The target was a GIY-YIG catalytic domain-containing protein from Bacteroidota.

Target sequence: MNKSQVEEYLLKLENLLLFEAEKYNVELNRNWSKSFPNESAVYIFREDDEICYIGETGSLRGRMTDILNTKNHTLRRNLGNFYFSSHSEYEKPSSRKSFSESIEKLLNEKLINNLTISYILVNLGRKELEERLFYKIDPKYSLKGKRGQKVKLIIN

Starting minibinder sequence: EKELLELAEETVKLAEKNGGKYSKIPKSLYEKFKKAAKKMPKTEDYKNNPFTPLLRMLIRLNSPDNGKISDKEVDKEVEKIYGI

This is the structural model for those sequences.
């Protein structure tokens, strides 16, 4: 069996993110978004203390700015689809289309009241850590099969 | 092999120096790693090579779009470095 210092490195990062990293509230305003470091990161969202979304980014501040707009962040779209697909005003969102104003308000309440975010600042192995966690956890709002052929290989 | 192990240890130590919150790896270390990897025997299965995982991570770190390189492009760069 090939023992790798890479495996030990990724395990240390996993433990830091899952068990040591601080949990921050979601506030969904510009001051909140700008409070995040403008650095490379792996981040997780929790709902009811369960990890429900995993992401990686070259700019955490930029990514947390994206979450303010449904068009710019898949977590917003996936959470909204999950909770509000039976809502009378529901229309499927995209990178060009947000939910209705009523649904966006309910979605913001869900994000603020139900979720926390944790992160670690990391560049080396950022993608590999995200993939490792995705395989282990299979988070509810990270859609695997709709992202393309590479996501399908990761699932397997 | 011994040279790759020492470079891998140095790379991980540098990555851990900031408590895992931030890592910055010198490009010169990546170039040394690549040069040492090119000396590996071409007859070895690179998928079982214990240094390939770190090599892939270094390729992503040094990609022009801050790690937005596809797995297929990473695989091509790995094969180029190993000379296969």
């Amino acid at each position: 069996m090939n023992k790798s210092q890479v495996e030990e490195y990724l395990l240390k990062l996993e433990n830091l993110l899952l068990f040591e990293a601080e949990k921050y509230n979601v506030e969904l305003n510009r001051n909140w978004s700008k409070s995040f470091p403008n650095e490379s990161a792996v981040y997780i969202f929790r709902e009811d203390d369960e990890i429900c979304y995993i992401g990686e980014t070259g700019s955490l501040r930029g990514r947390m700015t994206d979450i303010l707009n449904t068009k710019n962040h898949t977590l917003r779209r996936n959470l909204g689809n999950f909770y509000f697909s039976s809502h009378s005003e529901y229309e499927k969102p995209s990178s060009r289309k947000s939910f209705s104003e009523s649904i966006e308000k309910l979605l913001n309440e869900k994000l603020i009241n139900n979720l926390t975010i944790s992160y670690i600042l990391v560049n080396l192995g950022r993608k590999e850590l995200e993939e490792r966690l995705f395989y282990k956890i299979d988070p509810k709002y990270s859609l695997k099969g709709k992202r393309g052929q590479k996501v399908k290989l990761i699932i397997n | 092999e011994k040279e790759l192990l020492e470079l891998a240890e140095e790379t991980v130590k540098l990555a851990e120096k900031n408590g895992g919150k931030y890592s910055k790896i010198p490009k010169s270390l990546y170039e040394k790693f690549k040069k040492a990897a090119k000396k590996m025997p071409k007859t070895e299965d690179y998928k079982n090579n214990p240094f390939t995982p770190l090599l892939r991570m270094l390729i992503r770190l040094n990609s022009p779009d801050n790690g937005k390189i596809s797995d297929k492009e990473v695989d091509k760069e790995v094969e180029k470095i190993y000379g296969i």

All structures and binding outcomes described here were predicted by computation rather than measured.

The first round changed binder Leu5 to Glu and Tyr22 to Ser. Leu5, in helix 1, had grazed target Gln5, while the loop residue Tyr22 lay against target Glu39. Together the mutations favored predicted binding, and the variant became the working design. Glu5 brushed target Met1, and Ser22 lightly touched target Glu39, Leu121 and Asn123. A smaller side chain may have eased the loop's fit, but neither mutation was tested alone.

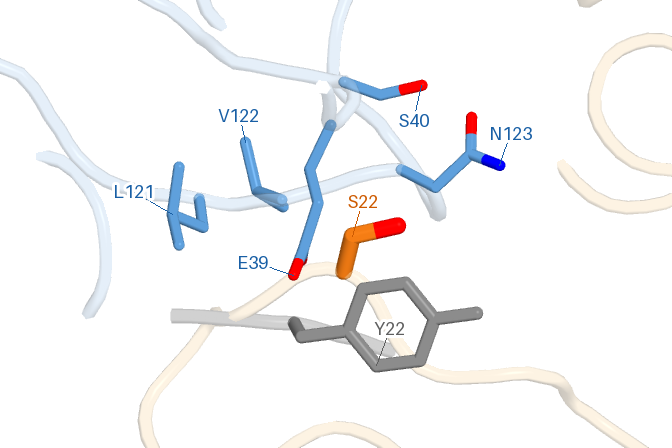
Tyr22 to Ser near target Glu39, Leu121 and Asn123, with the old side chain gray, the new one orange and target residues blue. In every panel, a dashed line is a polar contact in that particular model; the text counts only contacts that most of the models share.

The second round changed Pro53 to Ala and Arg60 to Tyr in binder helix 3. The proline had skimmed target Val6; the arginine had rested on target Lys127 and formed a salt bridge with Glu128. The variant and the working design were predicted to bind about equally, so neither mutation was kept. In a shifted pose, Tyr60 met target Lys127 and hydrogen-bonded to Arg126, while Ala53 still skimmed Val6. New contacts may have offset the lost salt bridge.

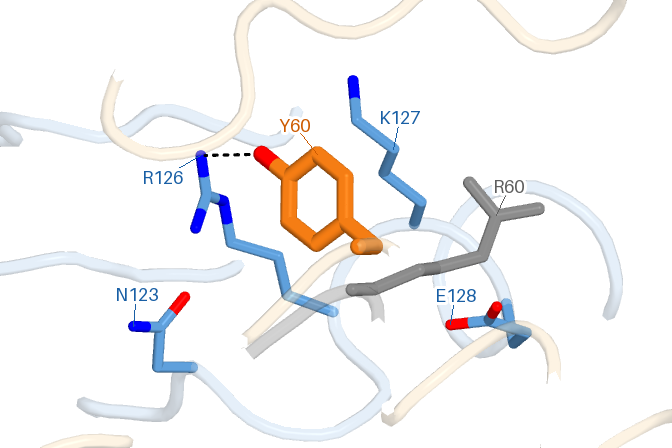
Arg60 to Tyr beside target Arg126, Lys127 and Glu128.

Next came Leu58 to Val, at a helix 3 position in faint contact with target Leu124. This form was predicted to perform far worse than the working design and was dropped. No reliable pose emerged. Valine is shorter and branches at its beta carbon, so it may have packed poorly or strained the helix.

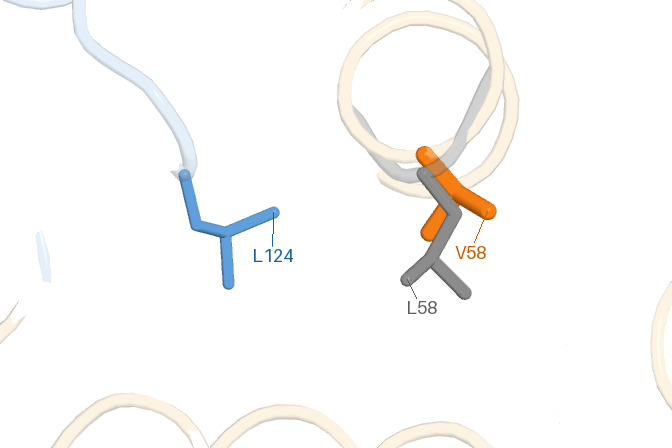
Leu58 to Val beside target Leu124.

Round four changed Thr11 to Ile in helix 1, where threonine just reached target Leu124. All told, the modelled variant bound about as before and was not kept. Isoleucine also only grazed Leu124, so its added hydrophobic surface apparently found little use in this setting.

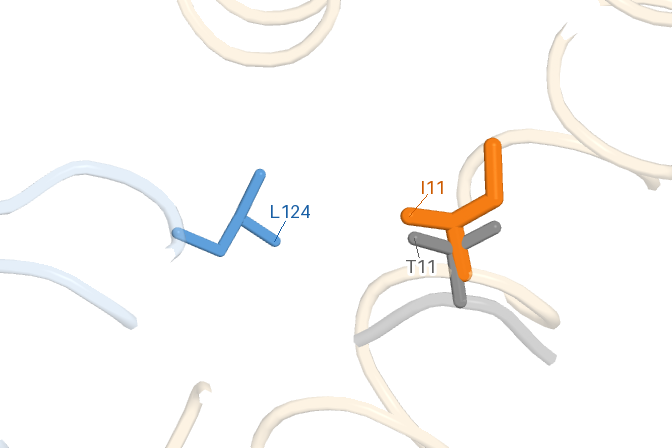
Thr11 to Ile near target Leu124.

Gly20 to Val altered a binder loop residue that had brushed target Leu121. It produced no net change in predicted binding, and glycine stayed. The valine packed against target Glu39 and Leu121, and binder Ser22 gained a hydrogen bond to the backbone of target Leu124. Losing glycine's backbone freedom may have cancelled these gains.

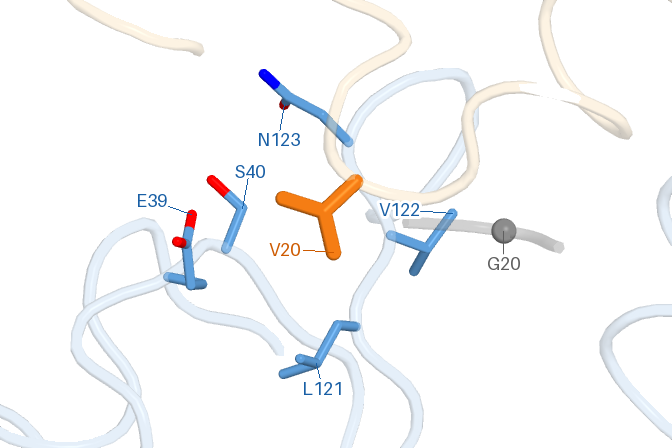
Gly20 to Val near target Glu39 and Leu121, with the old binder laid onto the new pose.

Round six changed Pro53 to Leu, replacing a residue only lightly in touch with target Val6. The mutation strongly favored predicted binding and entered the working design. Leucine settled against target Val6 and Glu128, while binder Glu9 engaged target Gln5 and binder Pro50 met target Ser4. The longer nonpolar side chain probably filled space between two target helices that proline had left open.

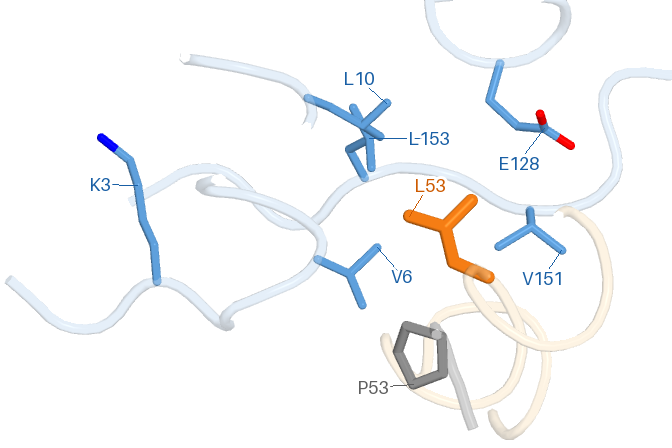
Pro53 to Leu among target Val6, Leu10 and Glu128.

Round seven paired Lys21 to Arg, in a loop, with Pro50 to Ile, in helix 3. The old residues had leaned on target Leu121 and Ser4, respectively. The variant was predicted to bind more weakly and was set aside. Arg21 added a backbone hydrogen bond with Leu121, and Ile50 reached target Val6 and Glu7, though binder Glu9 lost its hydrogen bond to target Gln5. The contacts did not clearly explain the decline.

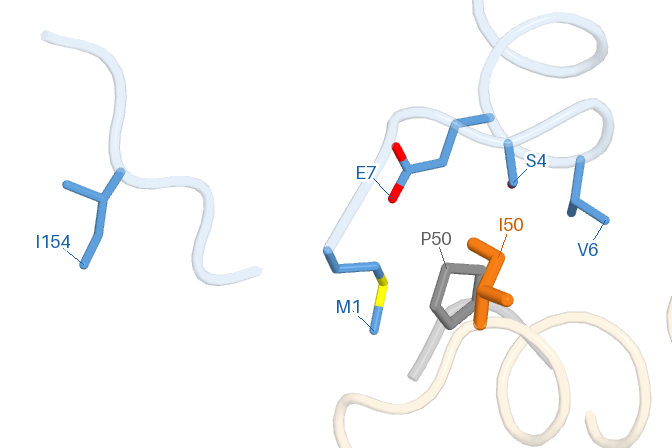
Pro50 to Ile near target Ser4, Val6 and Glu7.

Arg60 to Pro replaced the side chain that lay along target Lys127 and paired with Glu128. In the prediction this form performed worse than the working design, which kept its arginine. Proline made no lasting target contact, and binder Asn66 lost its hydrogen bonds to target Gly58 and Arg126. Besides removing the salt bridge, proline may have distorted helix 3, since it lacks a backbone amide hydrogen.

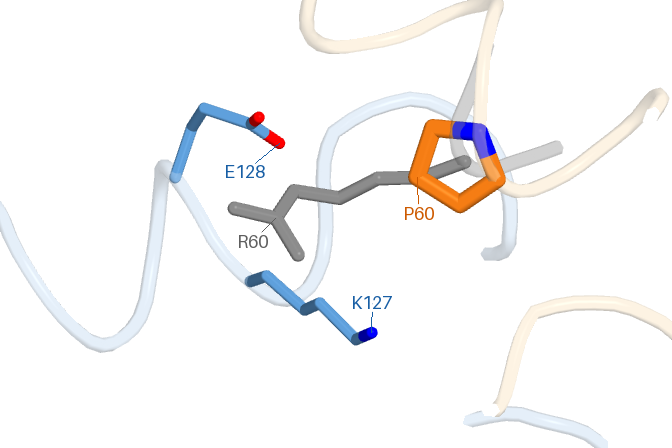
Arg60 to Pro beside target Lys127 and Glu128.

Round nine combined Arg56 to Lys with Arg60 to Met in helix 3. Arg56 had only grazed target Glu128, the salt-bridge partner of Arg60. The variant was computed to bind much more weakly and was discarded. Lys56 stayed marginal, Met60 lay against target Arg126 and Lys127, and binder Asp71 gained a salt bridge with that lysine. Losing the Glu128 charge pair plausibly contributed, although the two mutations were not separated.

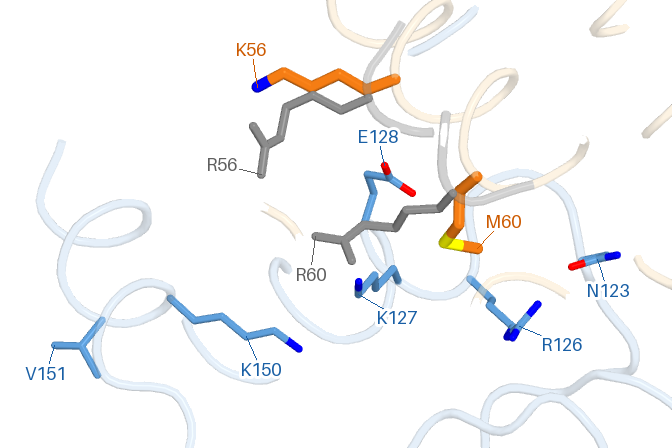
Arg60 to Met and Arg56 to Lys near target Arg126, Lys127 and Glu128.

Leu53 to Phe enlarged the binder residue seated on target Val6 and Glu128. It produced a loss in predicted binding, so leucine remained. The ring additionally reached target Leu10 and Leu153, but binder Met57 came away from Val6 and binder Pro50 from target Ser4. Its bulk seemed to win contacts at its neighbors' expense.

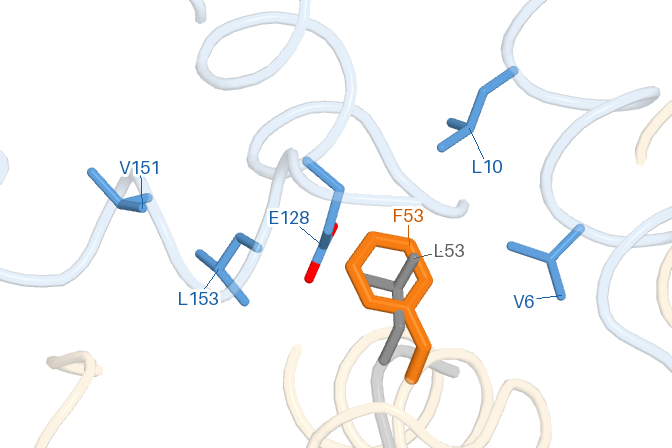
Leu53 to Phe among target Val6, Leu10, Glu128 and Leu153.

Round eleven changed Leu58 to Tyr, at a position that by then packed against target Leu124. The mutation was binding-neutral in the model and was not adopted. Tyrosine touched Leu124 only lightly, while binder Leu53 gained contact with target Ile154. The site apparently accepted a large ring more readily than the short, branched valine.

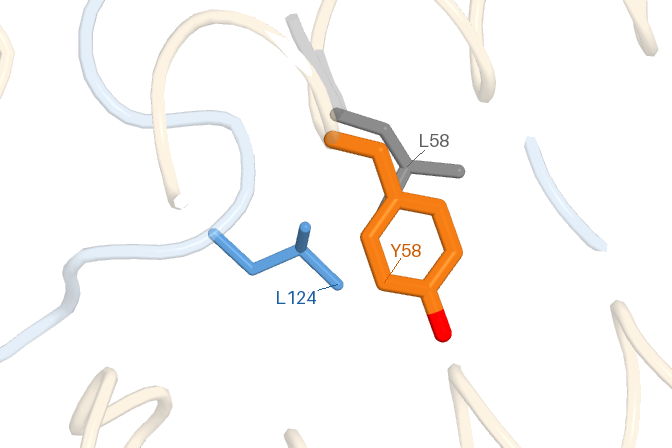
Leu58 to Tyr beside target Leu124.

Round twelve joined Arg56 to Ser with Arg60 to Tyr. The first arginine had skimmed target Glu128, and the second had paired with it. The variant was expected to bind more weakly, and both arginines stayed. Tyr60 hydrogen-bonded to target Glu56 and kept contact with Lys127, but the salt bridge vanished, as did the packing of binder Met57 on target Tyr9 and binder Leu61 on target Leu124. Unlike in round two, the new contacts apparently failed to compensate.

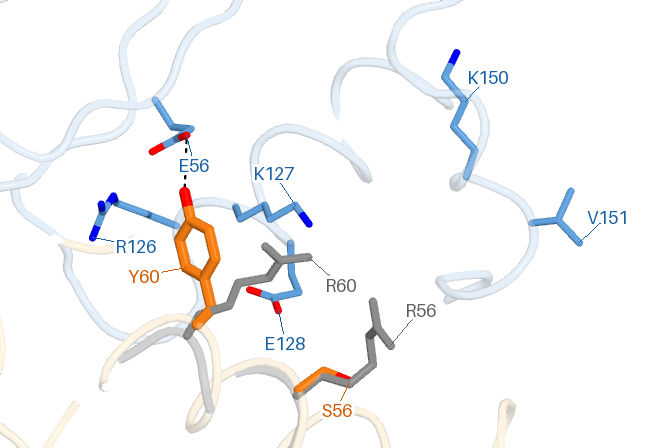
Arg60 to Tyr and Arg56 to Ser near target Glu56, Lys127 and Glu128.

Thr11 to Ile returned in round thirteen, now alongside binder Leu53, with the threonine still just reaching target Leu124. This form was predicted to perform better than the working design and replaced it. Isoleucine made no closer contact, and binder Glu9 lost its hydrogen bond to target Gln5, so the interface offered no explanation. Isoleucine may have improved the binder's internal packing in a way that mattered only once Leu53 was present.

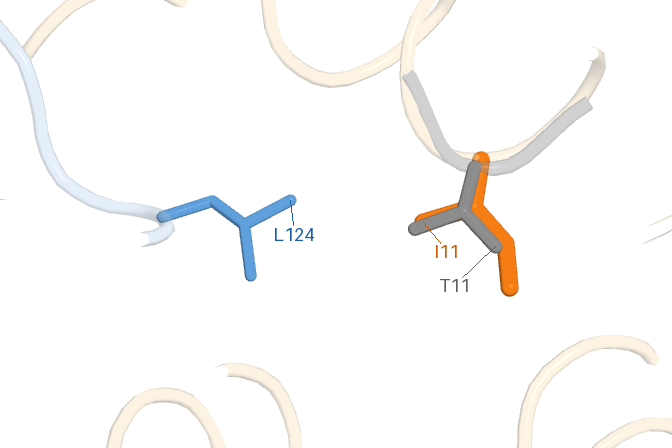
Thr11 to Ile near target Leu124.

Round fourteen changed Leu54 to Lys and Leu61 to Gln in helix 3. Leu54 had covered target Val6, and Leu61 had rested on target Asn123 and Leu124. All told, predicted binding was far weaker, and the pair was dropped. The complex could not be modelled with confidence. Polar side chains probably disrupted the helix's hydrophobic face, though the share of each was unknown.

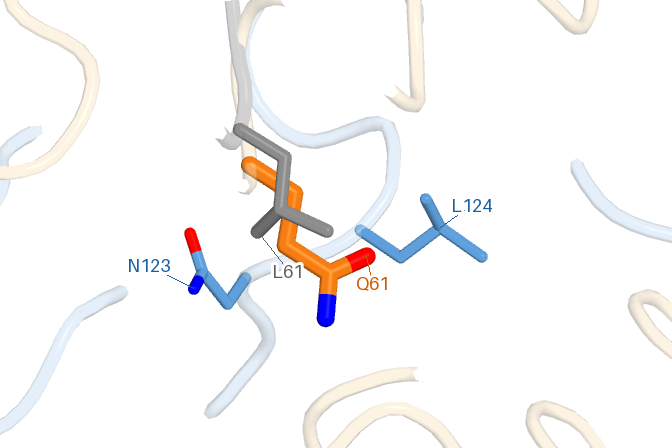
Leu61 to Gln beside target Asn123 and Leu124.

The next round brought Leu53 to Glu and Lys80 to Glu. Leu53 had spanned target Val6 and Glu128, whereas Lys80, in helix 4, had no persistent target contact. The mutations produced a loss in computed binding and were not kept. Glu53 still met Val6 and formed a salt bridge with target Arg132, but no longer packed on Glu128; Glu80 remained unengaged. A carboxylate may have been ill suited to a partly nonpolar site beside another acid.

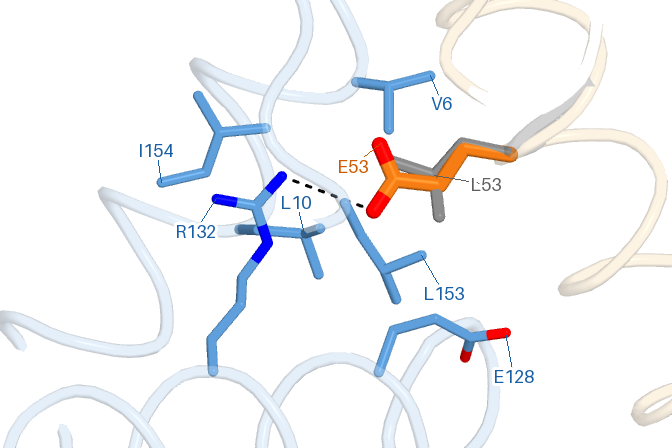
Leu53 to Glu among target Val6, Glu128 and Arg132.

Leu54 to Ile moved the branch point of a side chain lying on target Val6. It disfavored predicted binding, and leucine was retained. Isoleucine still met Val6, but binder Met57 lost contact with target Tyr9, suggesting that shape mattered here as well as hydrophobicity.

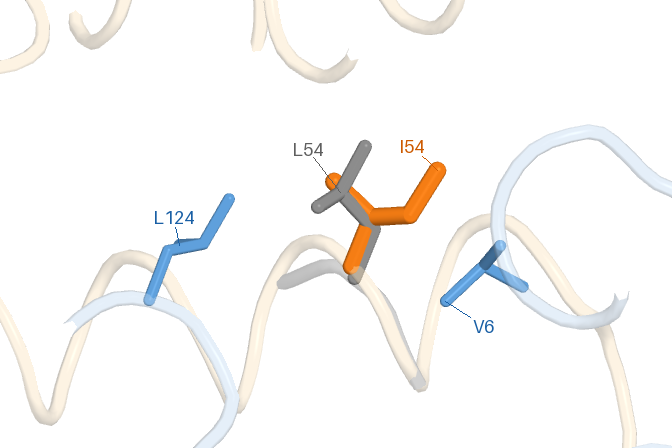
Leu54 to Ile near target Val6 and Leu124.

Round seventeen changed Ala15 to Ile in helix 1, where alanine sat against target Tyr9 and Leu124. The modelled variant bound more weakly than the working design and was set aside. Isoleucine touched the same residues and no others, perhaps crowding a space that a methyl group already filled.

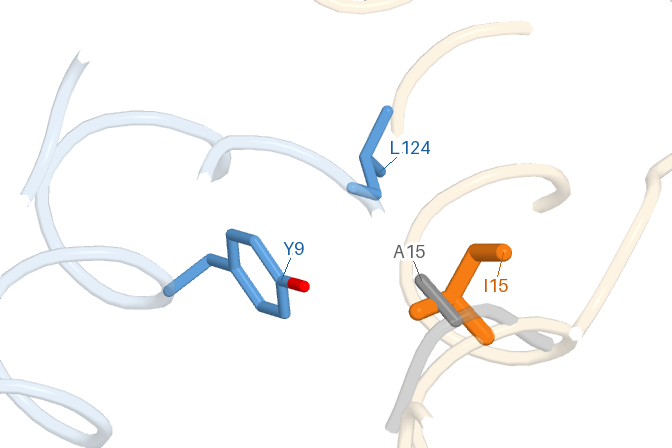
Ala15 to Ile beside target Tyr9 and Leu124.

Ile11 to Tyr placed a ring at a helix 1 position that grazed target Leu124. This form performed far worse in the prediction, so isoleucine stayed. Tyrosine held no stable target contact, and binder Leu58 parted from Leu124, although binder Gly20 gained a backbone hydrogen bond to it. The ring may have disturbed the packing between the binder's helices.

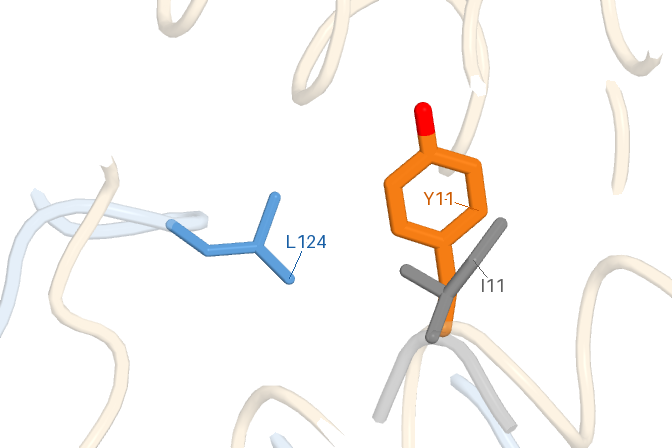
Ile11 to Tyr near target Leu124.

Round nineteen changed Leu54 to Tyr, again at the contact with target Val6. The variant was predicted to bind much more weakly and was discarded. Tyrosine kept that contact, but binder Ala15 and Leu58 lost their packing on target Leu124, and binder Glu16 its packing on target Tyr9. Binder Arg56 also came near the like charge of target Lys150. The larger side chain probably wedged the surfaces out of alignment.

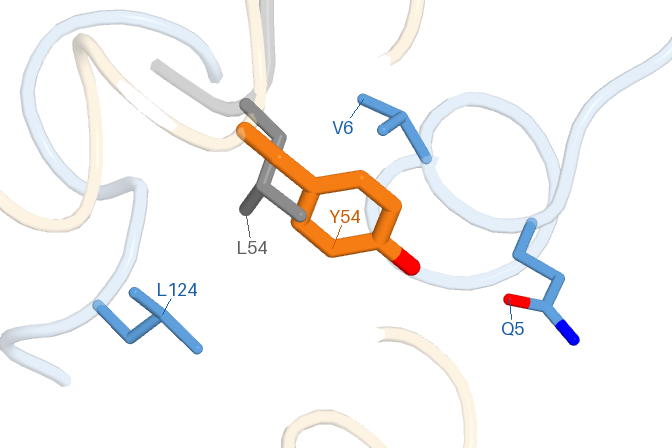
Leu54 to Tyr near target Gln5, Val6 and Leu124.

The best design overall was that of round thirteen, carrying Leu5 to Glu, Thr11 to Ile, Tyr22 to Ser and Pro53 to Leu. Its interface was modelled with confidence, and its predicted binding was far better than that of the start.

Final sequence: EKELEELAEEIVKLAEKNGGKSSKIPKSLYEKFKKAAKKMPKTEDYKNNPFTLLLRMLIRLNSPDNGKISDKEVDKEVEKIYGI

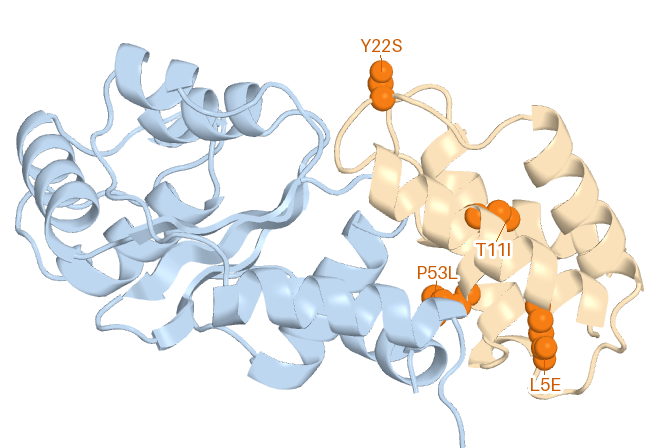
The whole final complex, with the target pale blue, the binder pale orange and the side chains that differ from the start as orange spheres.

For this target, the predictions favored a closely fitted hydrophobic face over its Val6, Tyr9 and Leu124. Binder helix 3 supplied Leu53, Leu54, Met57, Leu58 and Leu61, and helix 1 added Val12 and a small Ala15. Leucine was the best residue tried at 53 and 54, position 58 accepted leucine or tyrosine, and isoleucine helped at 11 in the design carrying Leu53. Around this face, binder Arg60 paired with target Glu128 and binder Glu16 with target Lys12, while the backbone of binder residues 19 to 21 hydrogen-bonded to target Ser40, Leu121 and Asn123.

The predictions argued against the aromatic residues tried at binder positions 11, 53 and 54, beta-branched ones at 15, 54 and 58, and proline at 60. Paired mutations also suggested keeping charges off the hydrophobic face and preserving the salt bridge to target Glu128. Side chains that fitted without displacing their neighbors generally fared better than those that simply touched more of the target.